The target was an NTP transferase domain-containing protein from the Bacteroidota/Chlorobiota group, and the sequence used may represent a single domain.

Target sequence: MKAQTGVVILAGGRSERMKYPKCYLQIRGQTFAEAIATAYADAGFPAVGLVIRREYTSGEWEQHFQTVMTRLAFAHILDTDAGRFYSVRSGLTTFADADFCFIHNVDNPVISTTTIQTLWQNRAMNGYTECRHKGRGGHPILLSRPVIHRIIEMKQTECNLRDVLRGFAKNTVNVDSADVLRNINTADDYRHLVDSYNP

Starting nanobody (VHH) sequence: EVQLQASGGGLVQAGGSLRLSCAASRSISRILSMGWYRQAPGKQRELVASIFNSGITIYPDSVKGRFAISRDNAENTVYLQMNSLKPEDTAVYYCNTRTLWGTEFWGQGTQVTVSS

Here is the predicted structure of the unmutated complex.
């Protein structure tokens, strides 16, 4: 059993440019949320939660949400658009007693088990770890318990996660995979991603 | 070790109701979700209902609107209220608990038989 380590998938954005919830876009027969959760579970981190907007859990999205939840440990449902920090704090509340927690943006749907394990093997005990490819990146990140506690205990809801993290030691790991840089924000991004698997 | 004890099964006429319960032999730390699965002879085990610690519930279409899952957090007990039962609901019903850190516990099952 690895140290008690959680995973929070951030899907709280409105997907305005895509006109479709990113967490339900598909790659190789899985939604983005499922693909990310599967990668973490395969790397030994099955405690995966999703932070998602309420509008994407019902109505025309109910079947998608039901499917995704068969793969996930829990969901935090957001009723407001309070930004990234609020989403991170919401997801971390379930992991208040964890040793570590990964934070993974849903718009970055491809990650290898090797990359996940590299982050874990280089975890900071009193800070956080980020990954880079050829000097670029910074996501996903792996938070230690002191960072988790600091975020959960903050009363502010509108602050910058990056500013909070500056108060802690940072480990940077370099990974060979360019997938950590592949963010899906537009329909063109998605088309290019799908085309890369259907040559 | 933790054991889940499922009870409440039995024989019932179509259209009837049953309430299943499942209790743990001792407290289970960090429960993430509790659920019910069923398996009819010659068929694969299938999800019937799941309830997450958050209160989110999940049901397949075959039982939605007829079955209701609930839990008593103080006693680590999960219930399945089954209404409008049909002969095709006949199966052994198994309860399940998943913990935050990946451990999964299963009950021994309780038989539900729905006659026409």
């Amino acid at each position: 059993m690895k140290a008690q380590t959680g995973v929070v998938i951030l899907a709280g954005g409105r997907s305005e440019r895509m006109k479709y919830p990113k967490c339900y876009l598909q790659i190789r027969g899985q939604t983005f949320a499922e693909a990310i959760a599967t990668a973490y579970a395969d790397a030994g981190f099955p405690a995966v939660g999703l932070v998602i907007r309420r509008e994407y859990t019902s109505g025309e999205w109910e079947q998608h949400f039901q499917t995704v939840m068969t793969r996930l440990a829990f969901a935090h449902i957001l009723d407001t658009d309070a930004g990234r920090f609020y989403s991170v704090r919401s997801g971390l509340t379930t992991f208040a007693d964890a040793d570590f927690c990964f934070i993974h943006n849903v718009d970055n749907p491809v990650i290898s088990t090797t990359t996940i394990q590299t982050l874990w093997q280089n975890r900071a005990m009193n800070g956080y770890t980020e990954c880079r490819h050829k000097g670029r990146g910074g996501h996903p990140i792996l938070l230690s318990r002191p960072v988790i506690h600091r975020i959960i205990e903050m009363k502010q809801t509108e602050c910058n996660l990056r500013d909070v993290l500056r108060g802690f030691a940072k480990n940077t790991v370099n990974v060979d995979s360019a997938d950590v840089l592949r963010n899906i924000n537009t329909a063109d991004d998605y088309r290019h991603l799908v085309d890369s698997y259907n040559p | 070790e933790v054991q889940l004890q499922a009870s409440g099964g039995g024989l019932v006429q179509a259209g009837g109701s049953l309430r299943l319960s499942c209790a743990a032999s001792r407290s289970i730390s960090r429960i993430l979700s509790m659920g019910w699965y069923r398996q009819a002879p010659g068929k694969q085990r299938e999800l019937v209902a799941s309830i997450f610690n958050s209160g989110i519930t999940i049901y397949p279409d075959s039982v939605k609107g007829r079955f209701a899952i609930s839990r008593d957090n103080a006693e680590n007990t999960v219930y399945l209220q089954m209404n409008s039962l049909k002969p095709e609901d006949t199966a052994v019903y198994y309860c399940n608990t998943r913990t935050l850190w990946g451990t999964e516990f299963w009950g021994q099952g309780t038989q539900v038989t729905v006659s026409s």

The site comprised a helical stretch of the target (E62 to T70), a strand carrying F74, A75 and I77, and a patch around T94, F95 and D97. Residues are numbered sequentially along each chain, not by an antibody scheme. All structures and binding changes came from computational prediction rather than measurement.

## Candidate 1: I56D

The I56D form was predicted to perform worse against the target than the starting design. In CDR2, I56 had rested on target F65, A75 and I77, whereas the aspartate variant could not be placed on the target reliably. A carboxylate is costly to bury and was probably a poor match for this nonpolar surface. Isoleucine was kept.

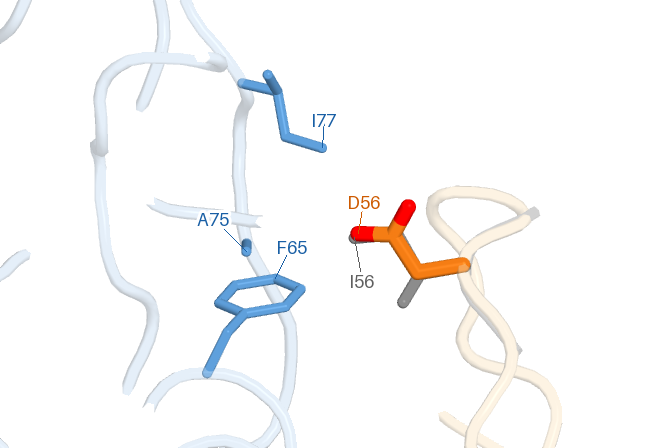
I56D, laid onto the earlier design's pose, is shown near target F65, A75 and I77, with the old side chain gray, the new one orange and target residues blue. Each close-up shows one of several predicted models, with close polar atoms joined by dashes; the description keeps to bonds found in a majority of the models.

## Candidate 2: T57L

As a result of T57L, predicted affinity was gained. This CDR2 position had made no consistent contact with the target, but with leucine it formed a backbone hydrogen bond with target Q66. Because the bond did not involve the leucine side chain, the mutation may have acted by adjusting the local main chain. This became the best design so far.

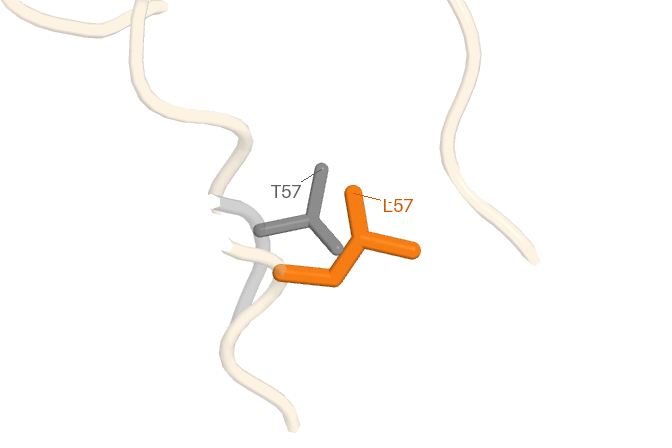
T57L is shown with no target residue near enough to be drawn.

## Candidate 3: F52Y

Bearing F52Y, the binder was expected to bind less strongly than the best design so far. F52, in CDR2, had lain against target M69, A73 and F74. Tyrosine kept M69 and F74 but lost A73, and binder W101 lost contact with target G6. The added hydroxyl gained no hydrogen bond and may have shifted the ring in this background. The mutation was dropped.

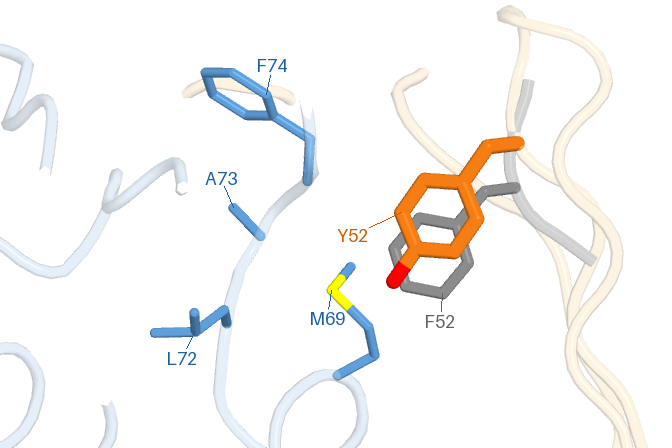
F52Y is shown with target M69, L72, A73 and F74.

## Candidate 4: R98Q

Under R98Q, modeled binding was much worse. R98, in CDR3, had only grazed target L72, yet the glutamine variant had no dependable binding pose. So marginal a contact did not explain the size of the loss. Arginine was retained.

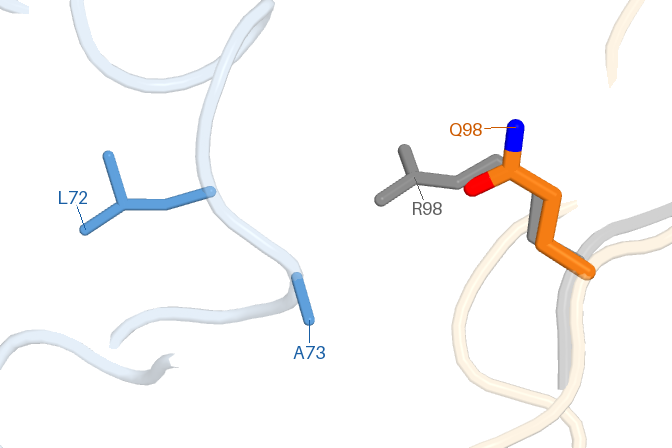
R98Q is shown with target L72 and A73.

## Candidate 5: L32T

The binder with L32T was predicted to bind far more avidly than the best design so far. In CDR1, L32 had made nonpolar contact with target A73 and F74. Threonine gave up F74 but stayed against A73 and hydrogen-bonded to its backbone. A small hydroxyl-bearing side chain apparently suited this exposed piece of target main chain, despite the loss of contact between binder W101 and target G6. L32T was carried forward with T57L.

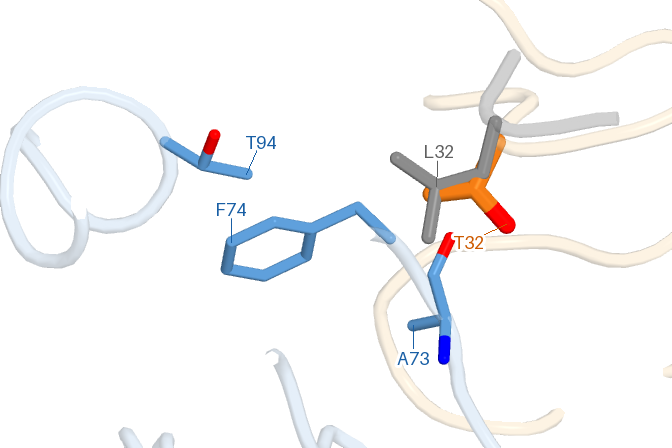
L32T is shown with target A73, F74 and T94.

## Candidate 6: L100P

Modeling suggested that, upon L100P, the binder lost much of its affinity. L100, in CDR3, had covered target F74, T94 and F95, and proline no longer reached F74. Binder T32 and F52 both lost contact with target A73, and the backbone bond from binder Y59 to target Q66 disappeared. New contacts of binder T32 with target F74 and binder W101 with target G6 did not compensate. The short, rigid residue probably filled the site poorly and altered the loop, and it was not kept.

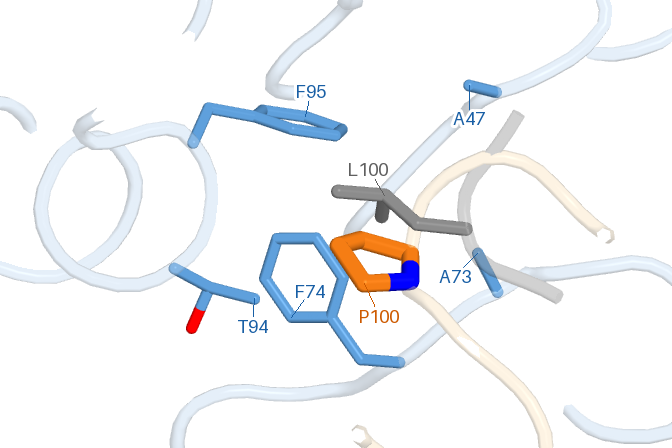
L100P is shown with target A47, A73, F74, T94 and F95.

## Candidate 7: L100K

The L100K form performed far worse in the prediction than the best design so far. Lysine touched target T94, bonded to its backbone and formed a salt bridge with D97, but it left F74 and F95. Binder R98 gained a bond to the target L72 backbone, while binder R30, T32 and W101 lost interactions with target T94, A73 and A47, respectively. The new polar interactions seemed a poor exchange for covering the aromatic rings, and leucine stayed.

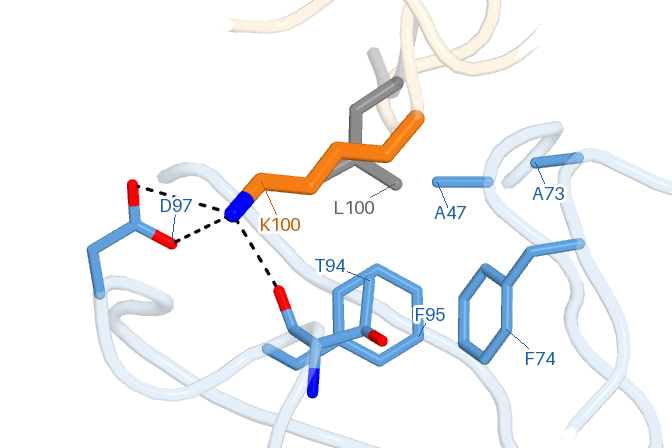
L100K is shown with target A47, A73, F74, T94, F95 and D97.

## Candidate 8: L100I

With L100I, predicted affinity was neither gained nor lost. Like leucine, isoleucine sat against target F74, T94 and F95, suggesting that nonpolar bulk mattered more than the position of the branch. The best design so far was unchanged.

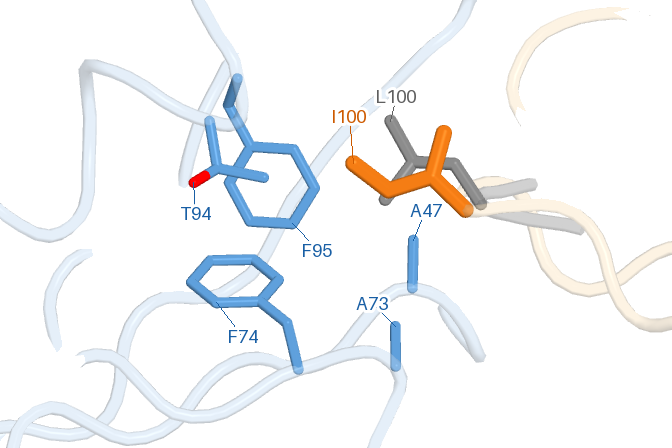
L100I is shown with target A47, A73, F74, T94 and F95.

## Candidate 9: L100N

Carrying L100N, the binder was computed to bind much less strongly. Asparagine hydrogen-bonded to the target T94 backbone but lost all of leucine's packing. Binder R30 lost its own bond to that backbone, and binder T32 and F52 left target A73. Binder T32 reached target F74, and binder R98 bonded to the target M69 and L72 backbones, without offsetting the loss. Since asparagine is close to leucine in size, polarity was the likely problem. The mutation was discarded.

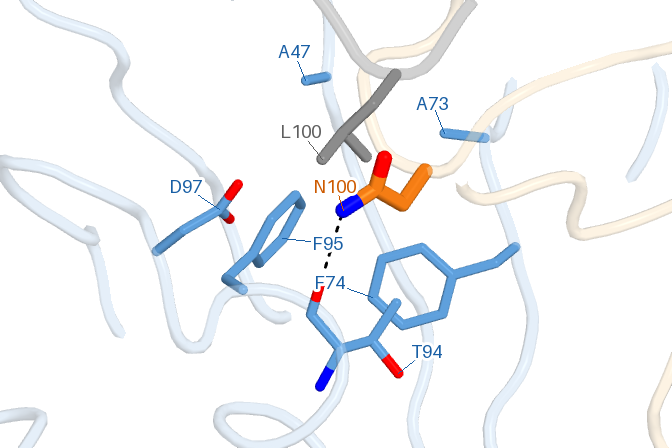
L100N is shown with target A47, A73, F74, T94, F95 and D97.

## Candidate 10: F52M

Under F52M, predicted binding was worse. Methionine kept the contact with target M69 but lost those that phenylalanine had made with A73 and F74. A flexible nonpolar chain apparently could not replace the broad face of the ring, so F52 remained.

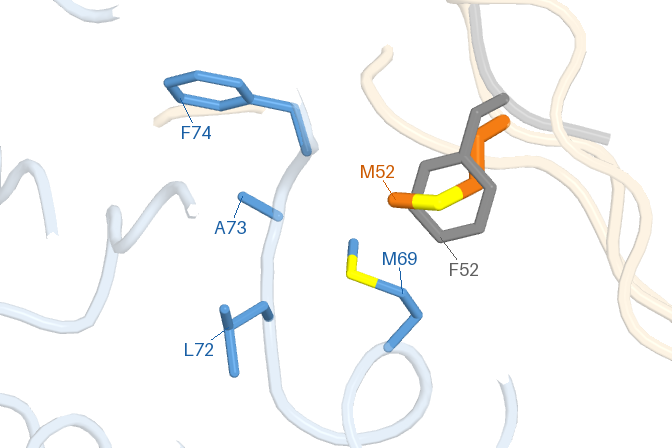
F52M is shown with target M69, L72, A73 and F74.

## Candidate 11: F52I

The F52I binder was expected to bind less avidly than the best design so far. Isoleucine likewise touched only target M69, suggesting that hydrophobicity alone was insufficient to span from the helix to A73 and F74. It was not adopted.

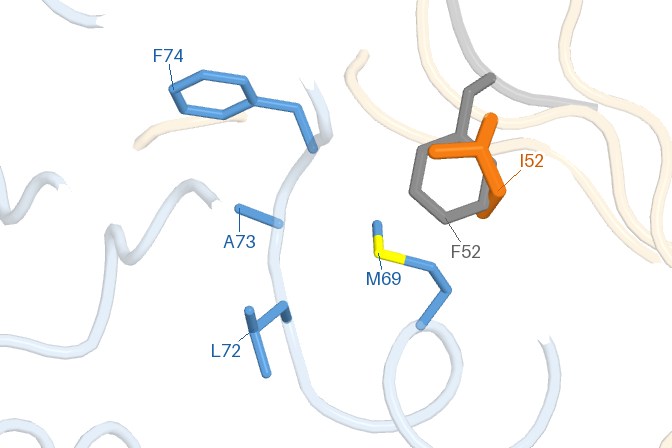
F52I is shown with target M69, L72, A73 and F74.

## Candidate 12: R98N

Modeling suggested that the binder retained its affinity upon R98N. Arginine had by now formed a hydrogen bond to the target T70 backbone, whereas asparagine made no lasting contact, so that bond appeared dispensable. The contacts did not explain the contrast with R98Q, which had been tested before L32T was introduced. R98 was left in place.

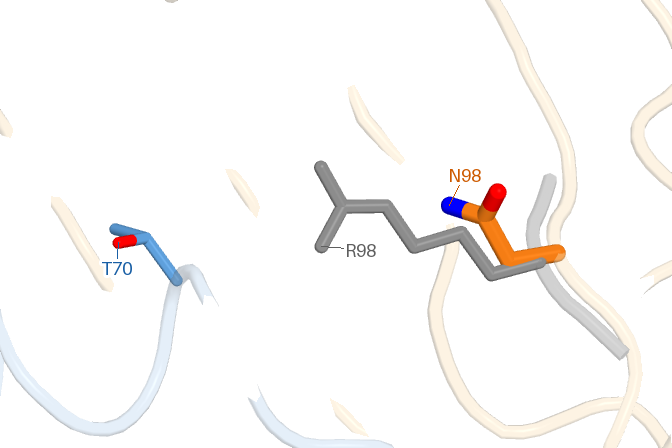
R98N is shown with target T70.

## Candidate 13: T32Y

Against the target, the T32Y form was predicted to perform far worse than the best design so far. Tyrosine touched target F74 but lost both the packing and the backbone hydrogen bond that threonine had made with A73. Together with the leucine result, this suggested that a close fit to A73 was worth more here than a larger side chain reaching F74. Threonine was kept.

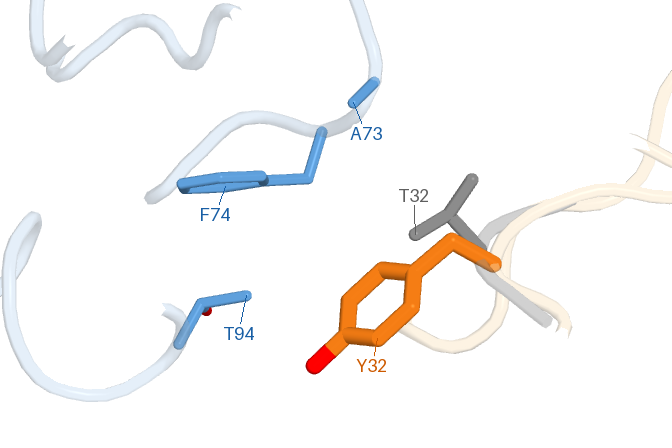
T32Y is shown with target A73, F74 and T94.

## Candidate 14: Y59P

As a result of Y59P, modeled affinity was lost. Y59, in CDR2, had formed a backbone hydrogen bond with target Q66, and proline made no stable contact. Binder S54 gained target A75, but binder F52 lost target A73 and binder I56 lost target F65 and I77. Proline lacks an amide hydrogen and restricts the main chain, which may have displaced CDR2. The mutation was not retained.

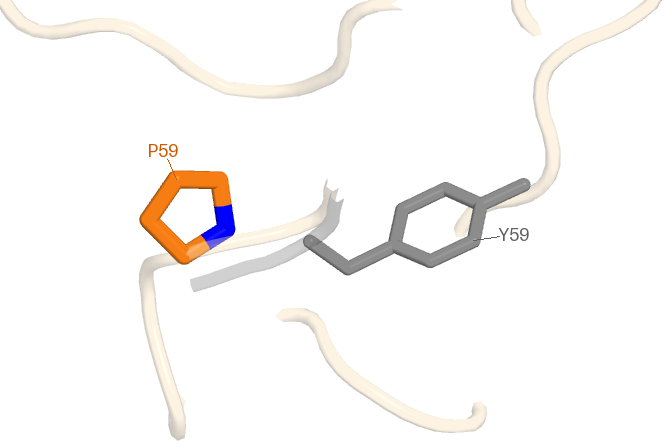
Y59P is shown with the old binder laid onto the new pose and no target residue near enough to be drawn.

## Candidate 15: N53D

Bearing N53D, the binder was predicted to bind the target more strongly. Neither residue at this CDR2 position contacted the target consistently, so direct contacts did not account for the gain. An effect on loop shape or overall charge was possible. N53D joined L32T and T57L in the best design so far.

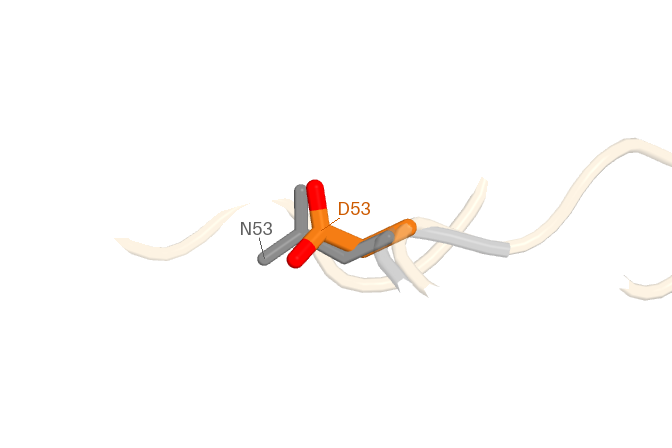
N53D is shown with no target residue near enough to be drawn.

## Candidate 16: F52Y

Under F52Y, now in a background containing L32T and N53D, computed binding was essentially unaffected. Tyrosine preserved phenylalanine's contacts with target M69 and A73 and added hydrogen bonds to the M69 and L72 backbones. Unlike in candidate 3, the hydroxyl had partners, which may have repaid the cost of burying it. Phenylalanine was kept.

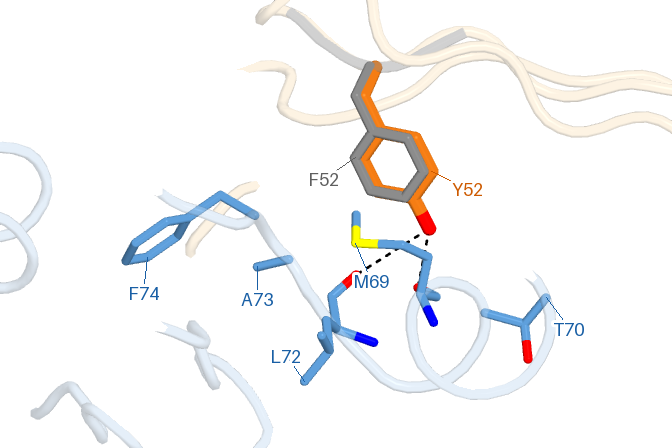
F52Y is shown with target M69, T70, L72, A73 and F74.

## Candidate 17: I58T

The binder with I58T was expected to bind less avidly than the best design so far. I58, in CDR2, had leaned on target Q66 and M69, and threonine kept only Q66. The smaller, more polar side chain probably left the methionine less well covered. Isoleucine was retained.

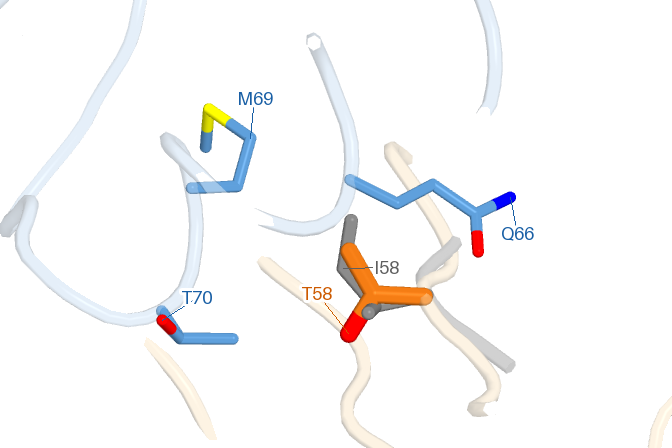
I58T is shown with target Q66, M69 and T70.

## Final design and target preferences

The best design overall was candidate 15, carrying L32T+N53D+T57L. Its interface was modeled with confidence, and it was predicted to bind far better than the starting nanobody.

Final sequence: EVQLQASGGGLVQAGGSLRLSCAASRSISRITSMGWYRQAPGKQRELVASIFDSGILIYPDSVKGRFAISRDNAENTVYLQMNSLKPEDTAVYYCNTRTLWGTEFWGQGTQVTVSS

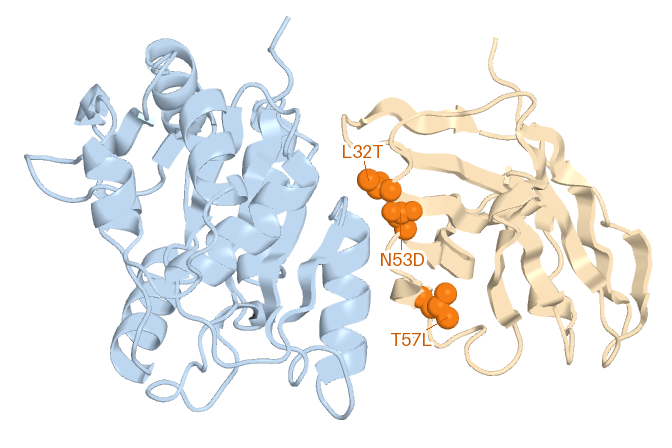
The whole final complex is shown with the target pale blue, the binder pale orange and the side chains that differ from the start as orange spheres.

The predictions favored a largely nonpolar interface. They preferred leucine or isoleucine at binder position 100, over target F74, T94 and F95, and an aromatic ring at 52, against target M69 and A73. Phenylalanine was the safer ring, as tyrosine matched it in only one background. Isoleucine was favored at 56, on target F65 and I77, and at 58, on target Q66 and M69. Position 32 did best with a small threonine beside target A73, although its hydrogen bond did not persist in the final model. L57 and D53 were favored for reasons that appeared indirect.

Binder W101 lay against target Q4, T5, A47, F95 and A98, while binder R30 and framework K64 formed salt bridges with target D97 and E62, respectively. These positions were never varied, so their importance was untested.

The predictions argued against charged or polar residues at 56, 58 and 100, proline at 59 or 100, aliphatic replacements at 52, bulk at 32 and glutamine at 98. New hydrogen bonds or salt bridges did not make up for uncovering target F74 and F95.